The target is an SRCR domain-containing protein from a deuterostome, and the binder is an antibody Fv. Every structure and binding effect described here is computed, and none is measured.

Target: MHRLKKVRLVNGVQPGEGRLEIYHAGQWGTICDDGWDVNDVSVACRQLGYRNGGTPSVSSGFGFGSGTIWLDNVDCVGTETRIEHCPSQAWGDHNCGHDEDAGVYCYVPFD

Starting design: VH: QVQLQQSGAELVKPGASVKISCKASGYTFTLFKMNWVKQRPGKGLEWIGQILPLWDYTNYNGKFKGKATLTADKSSSTAYMQFSSLTSEDSAVYFCARSLPGYSSSFAYWGQGTTLTVSS VL: DIQMTQTTSSLSASLGDRVSISCRASQDYSKNVNWYQQKPDGTVKLLIHYTSKLQSGVPSRFSGSGFGTDYSLTITNLEQEDIATYFCQQKDYESLTFGAGTKLEIK

A model of the two together, with the target as the first chain:
């Protein structure tokens, strides 16, 4: 596929779960779990192709990422089509470490 | 119900070491950060550090680095704070407190406190 | 390092009053401002997290607000059980800093 979703799941045990990483400025990076909630997860899961939402993973439950922490205080309403369209701190503006990497447990589209 | 039960009061001499425990119940111990907070008599609250038991990952207030050591025993759901080289300035009440998920600085549940008295 | 300034160390009010306790952060970063209540017996309770989110089990007469560096905790319809010391707190990177506290007394 020629277009990237700009998001990916890393280190999940099964499809639809993992640490959420976002592509920006030529690099994959992480999202801080400050304020990470079901509205954010709903947007992220839909962007990944999982239409039924999900639940948040916090405190680096899927392991520590590396490199840049791209987003912090993501505050989606839940209707956005892409996580990068939600209100947040500026790219790379955070007060976090990788012990606070956000992830998702998306509900697998089955029903 | 989340409960944090701390070990009892300690009376120790200057120069000694002490280890204070915080036994957690009512939640999955490994998935939540555990914090330690100091309060001297008539003073405010001072954050010592936190541990994420899942990864044994610690962050310390720089003032307490080298003074305090945070550990966790996953099998007993117990967090520990050890102090070394105690002085009278270490006499205080010490709390353990669990963070909210997704809000690592928001301490939703607190232990009852452990009084440490350092006296010659 | 972040400093959290509570310039009012003590506040006196009457039952039923509305009171506000102020806190100023040294840096304009984050919604990660929390408010704690410490009762005279020493027990500590989270009231407000993430600037304005009411913690479960906390009466709705408590509210938090803030923008930039200026934050406040508001208590309406003050009750006897609200006699306590109130602390604000903010997070930065590897540091968490509490304000010095504001003691609330009923006159």
């Amino acid at each position: 596929m020629h277009r990237l979703k700009k998001v990916r799941l890393v280190n999940g045990v099964q499809p639809g779960e993992g640490r959420l990483e976002i592509y920006h400025a030529g690099q994959w990076g992480t999202i801080c779990d400050d304020g990470w909630d079901v509205n954010d997860v709903s947007v992220a899961c839909r962007q990944l192709g999982y239409r039924n939402g999900g639940t948040p993973s916090v405190s680096s439950g899927f392991g520590f990422g590396s490199g840049t922490i791209w987003l912090d205080n993501v505050d989606c309403v839940g209707t956005e089509t892409r996580i990068e369209h939600c209100p947040s701190q500026a790219w790379g503006d955070h007060n976090c470490g990788h012990d606070e990497d956000a992830g998702v447990y998306c509900y697998v589209p089955f029903d | 119900q989340v409960q944090l039960q701390q070990s009892g009061a300690e009376l120790v001499k200057p120069g000694a070491s002490v280890k204070i425990s915080c036994k957690a119940s009512g939640y999955t111990f490994t998935l939540f950060k555990m914090n330690w907070v100091k309060q001297r008599p008539g003073k405010g609250l001072e954050w010592i550090g936190q541990i994420l038991p899942l990864w044994d990952y610690t962050n310390y207030n720089g003032k307490f680095k080298g003074k305090a050591t945070l550990t966790a025993d996953k099998s007993s759901s117990t967090a520990y704070m050890q102090f070394s080289s105690l002085t009278s300035e270490d006499s205080a009440v010490y709390f353990c407190a669990r963070s909210l998920p997704g809000y690592s600085s928001s301490f939703a549940y607190w232990g009852q406190g452990t009084t440490l008295t350092v006296s010659s | 390092d972040i400093q959290m300034t509570q310039t009012t160390s003590s506040l006196s009010a009457s039952l039923g009053d509305r009171v506000s306790i102020s806190c100023r952060a040294s840096q304009d970063y984050s919604k990660n401002v929390n408010w704690y209540q410490q009762k005279p017996d020493g027990t500590v309770k989270l009231l407000i997290h993430y600037t304005s989110k009411l913690q479960s089990g906390v009466p709705s007469r408590f509210s938090g607000s803030g923008f930039g560096t200026d934050y406040s905790l508001t208590i309406t319809n003050l009750e006897q059980e609200d006699i306590a010391t109130y602390f604000c707190q903010q997070k930065d990177y590897e540091s968490l800093t509490f304000g010095a506290g504001t003691k609330l007394e009923i006159k």

Numbering runs sequentially along each chain. Binder residues are marked heavy-chain or light-chain, and the partners they touch belong to the target.

The Fv sits on a patch of acidic loops. Heavy-chain Lys33 and light-chain Lys91 pair with carboxylates there, heavy-chain Trp55 and Tyr57 lean on Phe64, and light-chain Tyr29 and Tyr93 meet at His94 and Asn95. Each round changes the incumbent, the best design so far, and is compared with it.

Is predicted binding worse or better with heavy-chain K33R and G102F plus light-chain V33L? Heavy-chain Lys33 forms salt bridges with Asp99 and Glu100, heavy-chain Gly102 bonds backbone to backbone with Gly35, and light-chain Val33 has no steady partner.

Far worse, so the starting design stays. No reliable pose emerges, leaving no contacts to explain the loss, though a bulky ring in place of glycine may crowd the loop.

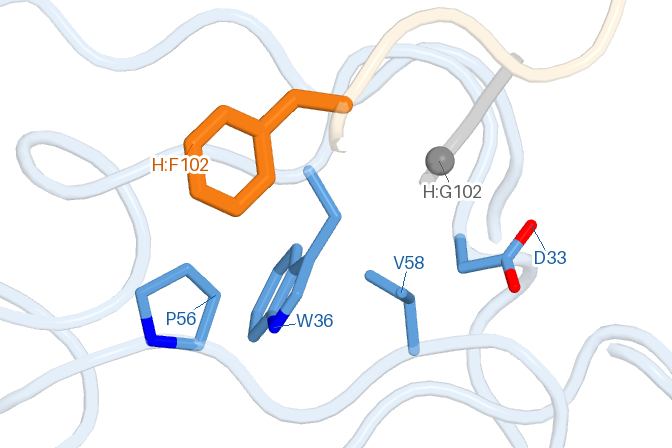
Heavy-chain G102F near the target's Asp33, Trp36, Pro56 and Val58, with the old side chain gray, the new one orange and target residues blue. Only one of the repeated predictions is pictured each time, with dashes for its possible hydrogen bonds; the discussion ignores those that don't recur across predictions.

Would heavy-chain K33R and G102N with light-chain V33L be a step backward? The same starting contacts are at stake, with Asp99, Glu100 and Gly35.

No, a predicted step forward, and this becomes the incumbent. Heavy-chain Arg33 holds both the carboxylate and backbone of Asp99, while light-chain Leu33 finds no partner. Heavy-chain Asn102 keeps the Gly35 bond and adds one to the backbone of Trp36. Only this position differs from the previous round, so asparagine outperforms phenylalanine here, probably because a small amide suits exposed backbone.

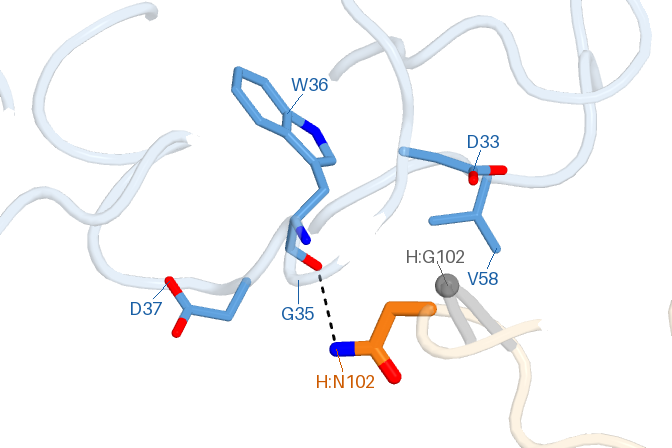
Heavy-chain G102N beside the target's Gly35, Trp36 and Asp37.

What happens to affinity when light-chain D92G and S95T are introduced? Light-chain Asp92 only grazes Asn95, and light-chain Ser95 has no lasting target contact.

Predicted affinity rises, and both are carried forward. The light-chain Gly92 backbone hydrogen-bonds to Asn95, and neighbouring light-chain Lys91 settles against Asp34. Glycine may let the loop fit more closely while removing a negative charge, but an indirect contribution from the threonine cannot be excluded.

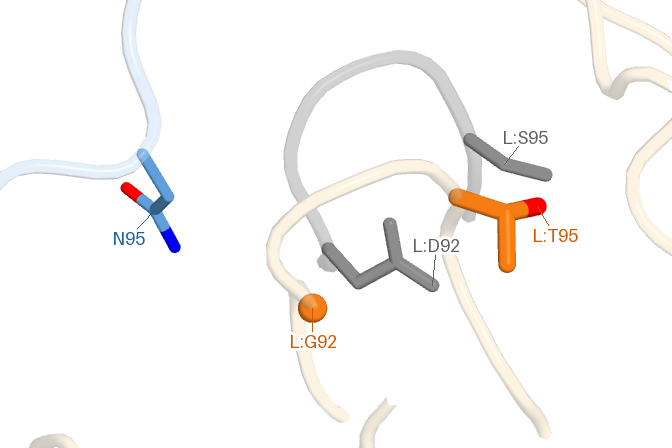
Light-chain D92G and S95T with the target's Asn95.

What do heavy-chain S104H and light-chain Y29E and Y93W do to affinity? Heavy-chain Ser104 brushes Asp34 and Glu100. Light-chain Tyr29 bonds to Asp72 and lies among Gln89, Asp93, His94 and Asn95, while light-chain Tyr93 rests on the last two.

They lower it in the prediction. The histidine gains a hydrogen bond to Asp33, but the tryptophan loses His94 and the glutamate keeps only a backbone bond to Gln89. Trading a well-connected ring for an acid among acids is the likeliest cost.

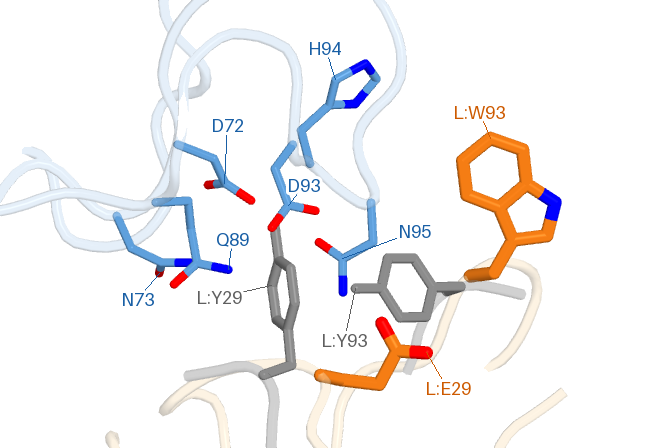
Light-chain Y29E and Y93W near the target's Asp72, Gln89, His94 and Asn95.

Would heavy-chain L52E and light-chain Y29A tighten or loosen the grip? Heavy-chain Leu52 rests against Ser59, and light-chain Tyr29 links Asp72 with the loop around His94.

Loosen it greatly, the prediction says, and no dependable pose remains. Alanine cannot supply the tyrosine's ring or hydroxyl, and glutamate brings negative charge toward an acidic surface. Either could be responsible.

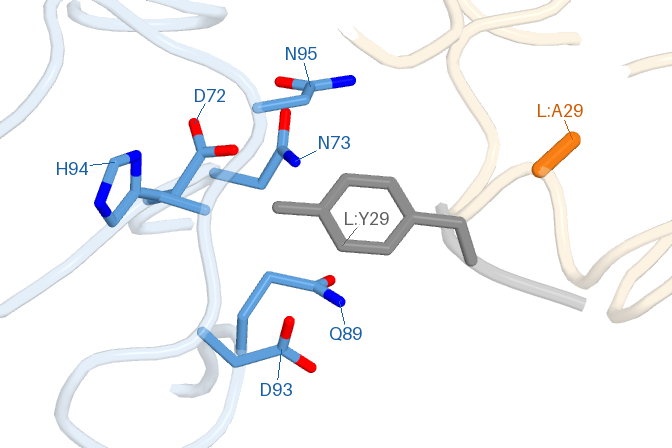
Light-chain Y29A, laid onto the earlier design's pose, near the target's Asp72, Gln89 and His94.

How do heavy-chain S104R and light-chain S30D alter recognition of the target? Both serines sit at the edge of contact, the first by Asp34 and Glu100, the second by Asn73 and Gln89.

Predicted recognition improves, giving a new incumbent. Heavy-chain Arg104 lies along Glu100 and forms a salt bridge with it. Light-chain Asp30 hydrogen-bonds to Asn73, although it comes close to the like charges of Asp34 and Asp72. The new polar contacts presumably outweigh that repulsion.

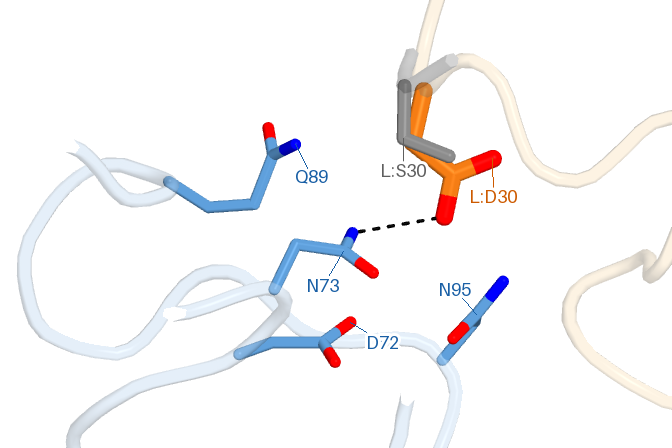
Light-chain S30D near the target's Asp72, Asn73 and Gln89.

Is binding worse or better with heavy-chain Y103T and light-chain G92S? Heavy-chain Tyr103 covers Gly35, and light-chain Gly92 now only skims Asn95.

Far worse, as modelled. The threonine hardly reaches Gly35, the serine adds nothing, and light-chain Lys91 no longer rests on Asp34. A target glycine leaves flat backbone exposed, which a broad ring probably covers better than a short branched side chain.

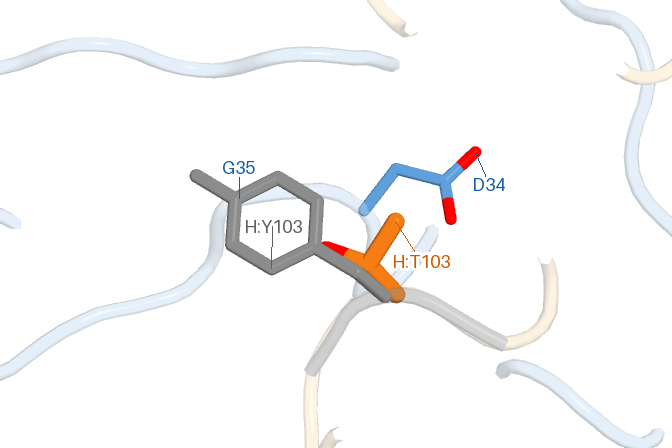
Heavy-chain Y103T beside the target's Asp34 and Gly35.

Would light-chain D30S and Y93E be a step backward? Light-chain Asp30 bonds to Asn73, and light-chain Tyr93 lies against Asn95.

Yes, predicted binding worsens. The restored serine bonds to Gln89 instead, and the glutamate still touches Asn95. However, light-chain Tyr29 loses Asp72 and Gln89, which may cost more than is gained from a new salt bridge between light-chain Lys31 and Asp75.

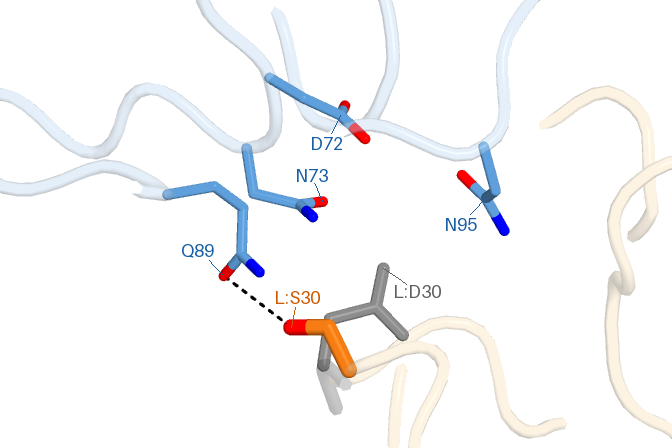
Light-chain D30S near the target's Asp72, Asn73 and Gln89.

What happens to affinity with heavy-chain N59I and light-chain G92K? Heavy-chain Asn59 hydrogen-bonds to Asp99 in the incumbent, and light-chain Gly92 is just within reach of Asn95.

Computed affinity falls. Isoleucine cannot make that hydrogen bond, the lysine finds no steady partner, and light-chain Tyr29 again loses Asp72. Positive charge appears to be of little use unless it can reach a carboxylate.

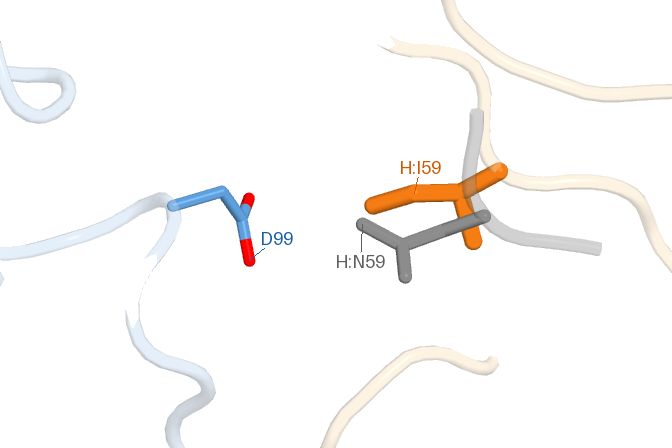
Heavy-chain N59I beside the target's Asp99.

What do heavy-chain N102F and R104S do to affinity? Heavy-chain Asn102 bonds to the backbone of Gly35 and Trp36, and heavy-chain Arg104 pairs with Glu100.

They lower it sharply in the model. The phenylalanine keeps the Gly35 bond and reaches Pro56 and Val58, and the serine bonds to Asp34. The Trp36 bond and the arginine's salt bridge both disappear, however, and the new hydrophobic contact apparently cannot repay them.

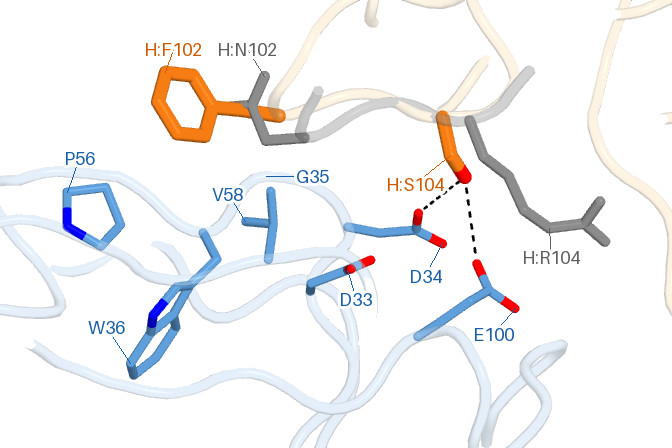
Heavy-chain N102F and R104S near the target's Asp34, Trp36, Pro56, Val58 and Glu100.

Would heavy-chain Y103L with light-chain N32Y and Y50R tighten or loosen the grip? Heavy-chain Tyr103 lies over Gly35, while light-chain Asn32 and Tyr50 only brush Asp34 and Asn73, respectively.

Loosen it, by prediction. The new tyrosine spreads across Asp34, Gly35 and Asn73, and the arginine pairs with Asp75. Yet the leucine scarcely touches Gly35, and light-chain Asp30 loses Asn73. The gains may come at the expense of contacts that fitted better.

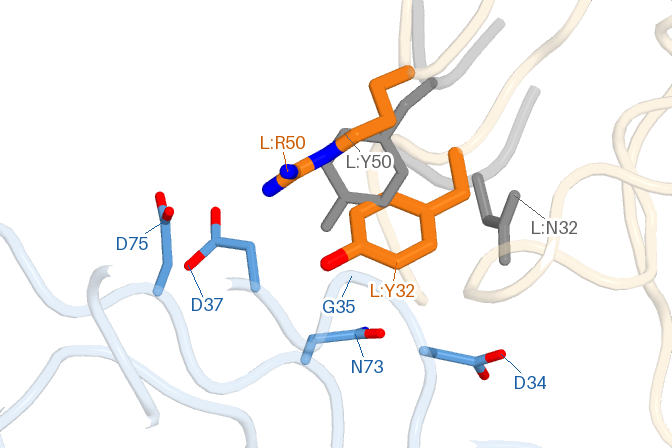
Light-chain N32Y and Y50R near the target's Asp34, Gly35, Asn73 and Asp75.

How do light-chain Y29L and Y93L alter recognition? The first tyrosine bonds to Asp72 and the backbone of Asp93 and His94, and the second rests on Asn95.

Predicted recognition worsens greatly. Light-chain Leu93 still touches Asn95 and adds Cys96, but light-chain Leu29 makes no lasting contact. This suggests that hydrophobic bulk alone cannot replace a ring and hydroxyl in so polar a niche.

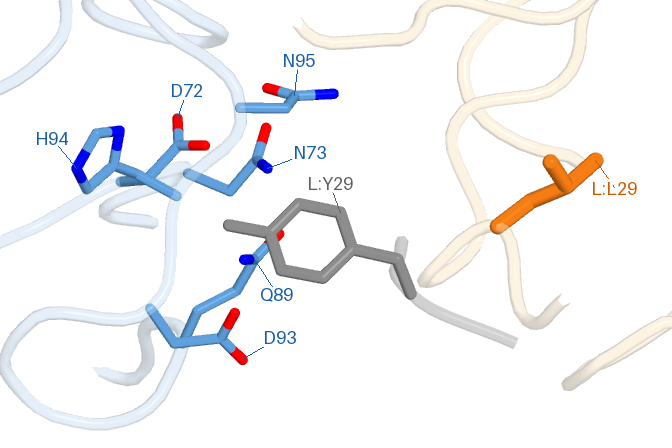
Light-chain Y29L near the target's Asp72, Asp93, His94 and Asn95.

Is binding worse or better with heavy-chain R33K and Y103F plus light-chain Y50W? Heavy-chain Arg33 now bonds to Ser59 as well as Asp99, heavy-chain Tyr103 covers Gly35, and light-chain Tyr50 grazes Asn73.

Far worse in the prediction. The tryptophan leans on Asn73, but the phenylalanine drifts from Gly35, so a ring alone may not suffice there. The lysine pairs with Asp99 and Glu100 without the arginine's hydrogen bonds, and heavy-chain Arg104 loses Glu100, perhaps through competition for that carboxylate.

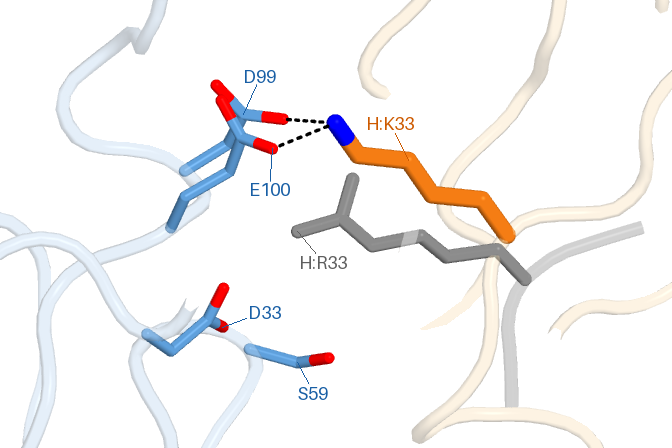
Heavy-chain R33K near the target's Ser59, Asp99 and Glu100.

Would heavy-chain R104N and light-chain D30E be a step backward? Heavy-chain Arg104 forms its salt bridge with Glu100, and light-chain Asp30 bonds to Asn73.

Yes, binding is expected to worsen. The asparagine reaches Glu100 with only a neutral hydrogen bond, and the glutamate all but leaves Asn73. Charge probably matters at the first site and side-chain length at the second, though the round cannot separate them.

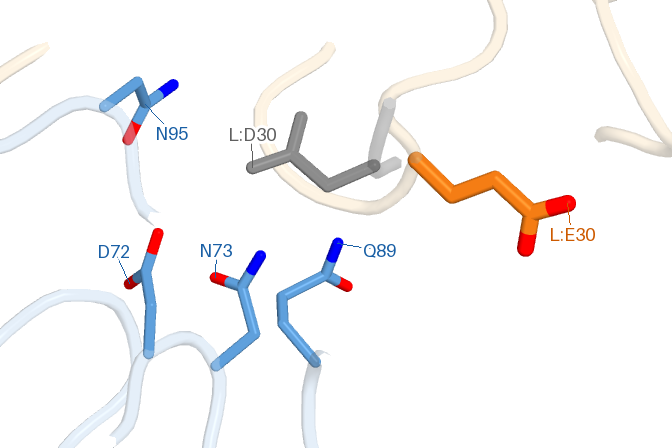
Light-chain D30E near the target's Asp72 and Asn73.

What happens to affinity when heavy-chain Y57R and N59F join light-chain G92N? Heavy-chain Tyr57 touches Phe64 and Asp99, heavy-chain Asn59 bonds to Asp99, and light-chain Gly92 skims Asn95.

Predicted affinity falls steeply. The arginine keeps Phe64 but forms no salt bridge, the phenylalanine meets Asp99 without a hydrogen bond, and the asparagine still only skims Asn95. Placing a nonpolar ring against a carboxylate while giving up an aromatic pairing is a plausible cause.

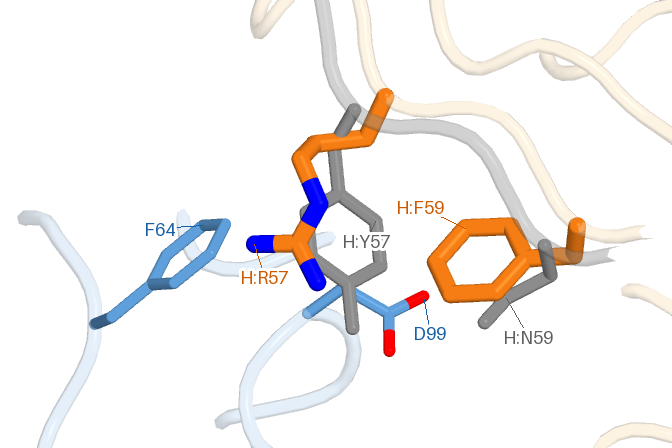
Heavy-chain Y57R and N59F near the target's Phe64 and Asp99.

What do light-chain Y29L and Y50S do to affinity? Light-chain Tyr29 spans Asp72, Gln89 and Asp93 through Asn95, whereas light-chain Tyr50 has only slight contact with Asn73.

They lower it greatly in the prediction, and no trustworthy pose is found. Every variant lacking light-chain Tyr29 fares worse, which points to that loss, although it is never tested alone.

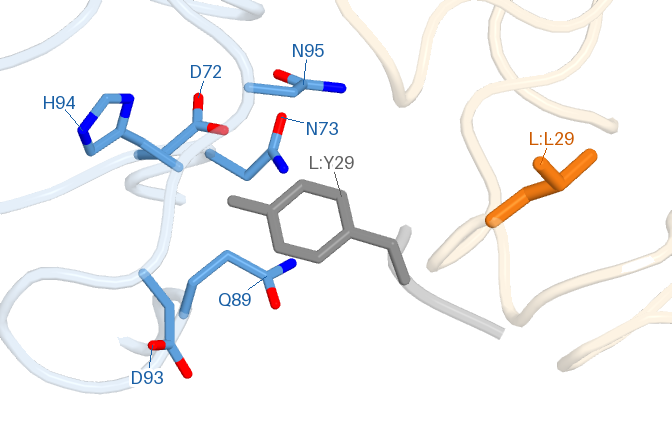
Light-chain Y29L, laid onto the earlier design's pose, near the target's Asp72, Gln89 and His94.

The best design overall is the incumbent from round six, with a confidently modelled interface and far better predicted binding than the start. It carries heavy-chain K33R, G102N and S104R, and light-chain S30D, V33L, D92G and S95T.

Final design: VH: QVQLQQSGAELVKPGASVKISCKASGYTFTLFRMNWVKQRPGKGLEWIGQILPLWDYTNYNGKFKGKATLTADKSSSTAYMQFSSLTSEDSAVYFCARSLPNYRSSFAYWGQGTTLTVSS VL: DIQMTQTTSSLSASLGDRVSISCRASQDYDKNLNWYQQKPDGTVKLLIHYTSKLQSGVPSRFSGSGFGTDYSLTITNLEQEDIATYFCQQKGYETLTFGAGTKLEIK

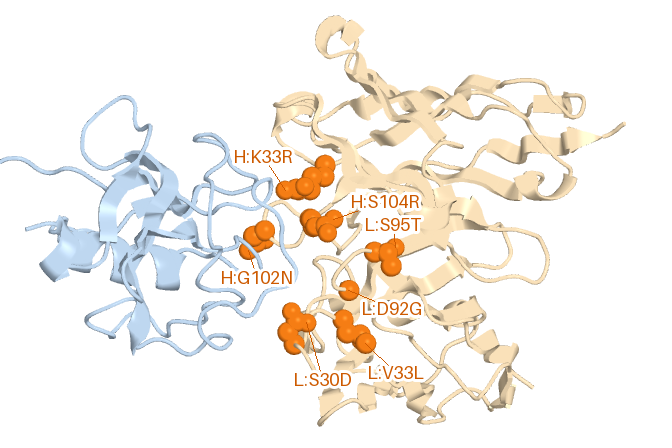
The whole final complex, with the target pale blue, the binder pale orange and side chains that differ from the start as orange spheres.

So what does this target want from a binder? The predictions favor positive side chains that reach its carboxylates: heavy-chain Arg33 at Asp99, heavy-chain Arg104 at Glu100, and light-chain Lys91 between Asp34 and Glu100. They favor short polar groups for hydrogen bonds, with heavy-chain Asn102 at the Trp36 backbone, heavy-chain Asn59 at Asp99 and light-chain Asp30 at Asn73. Aromatic residues supply much of the remaining contact, notably light-chain Tyr29 between Asp72 and His94, light-chain Tyr93 on Asn95, heavy-chain Tyr103 over Gly35, and heavy-chain Trp55 and Tyr57 on Phe64.

The predictions discourage replacing those tyrosines, putting phenylalanine at heavy-chain 102, placing nonpolar groups at heavy-chain 59, enlarging light-chain Gly92, or adding acids without a hydrogen-bond partner. Since the changes come in groups, most of these preferences are inferred from combinations.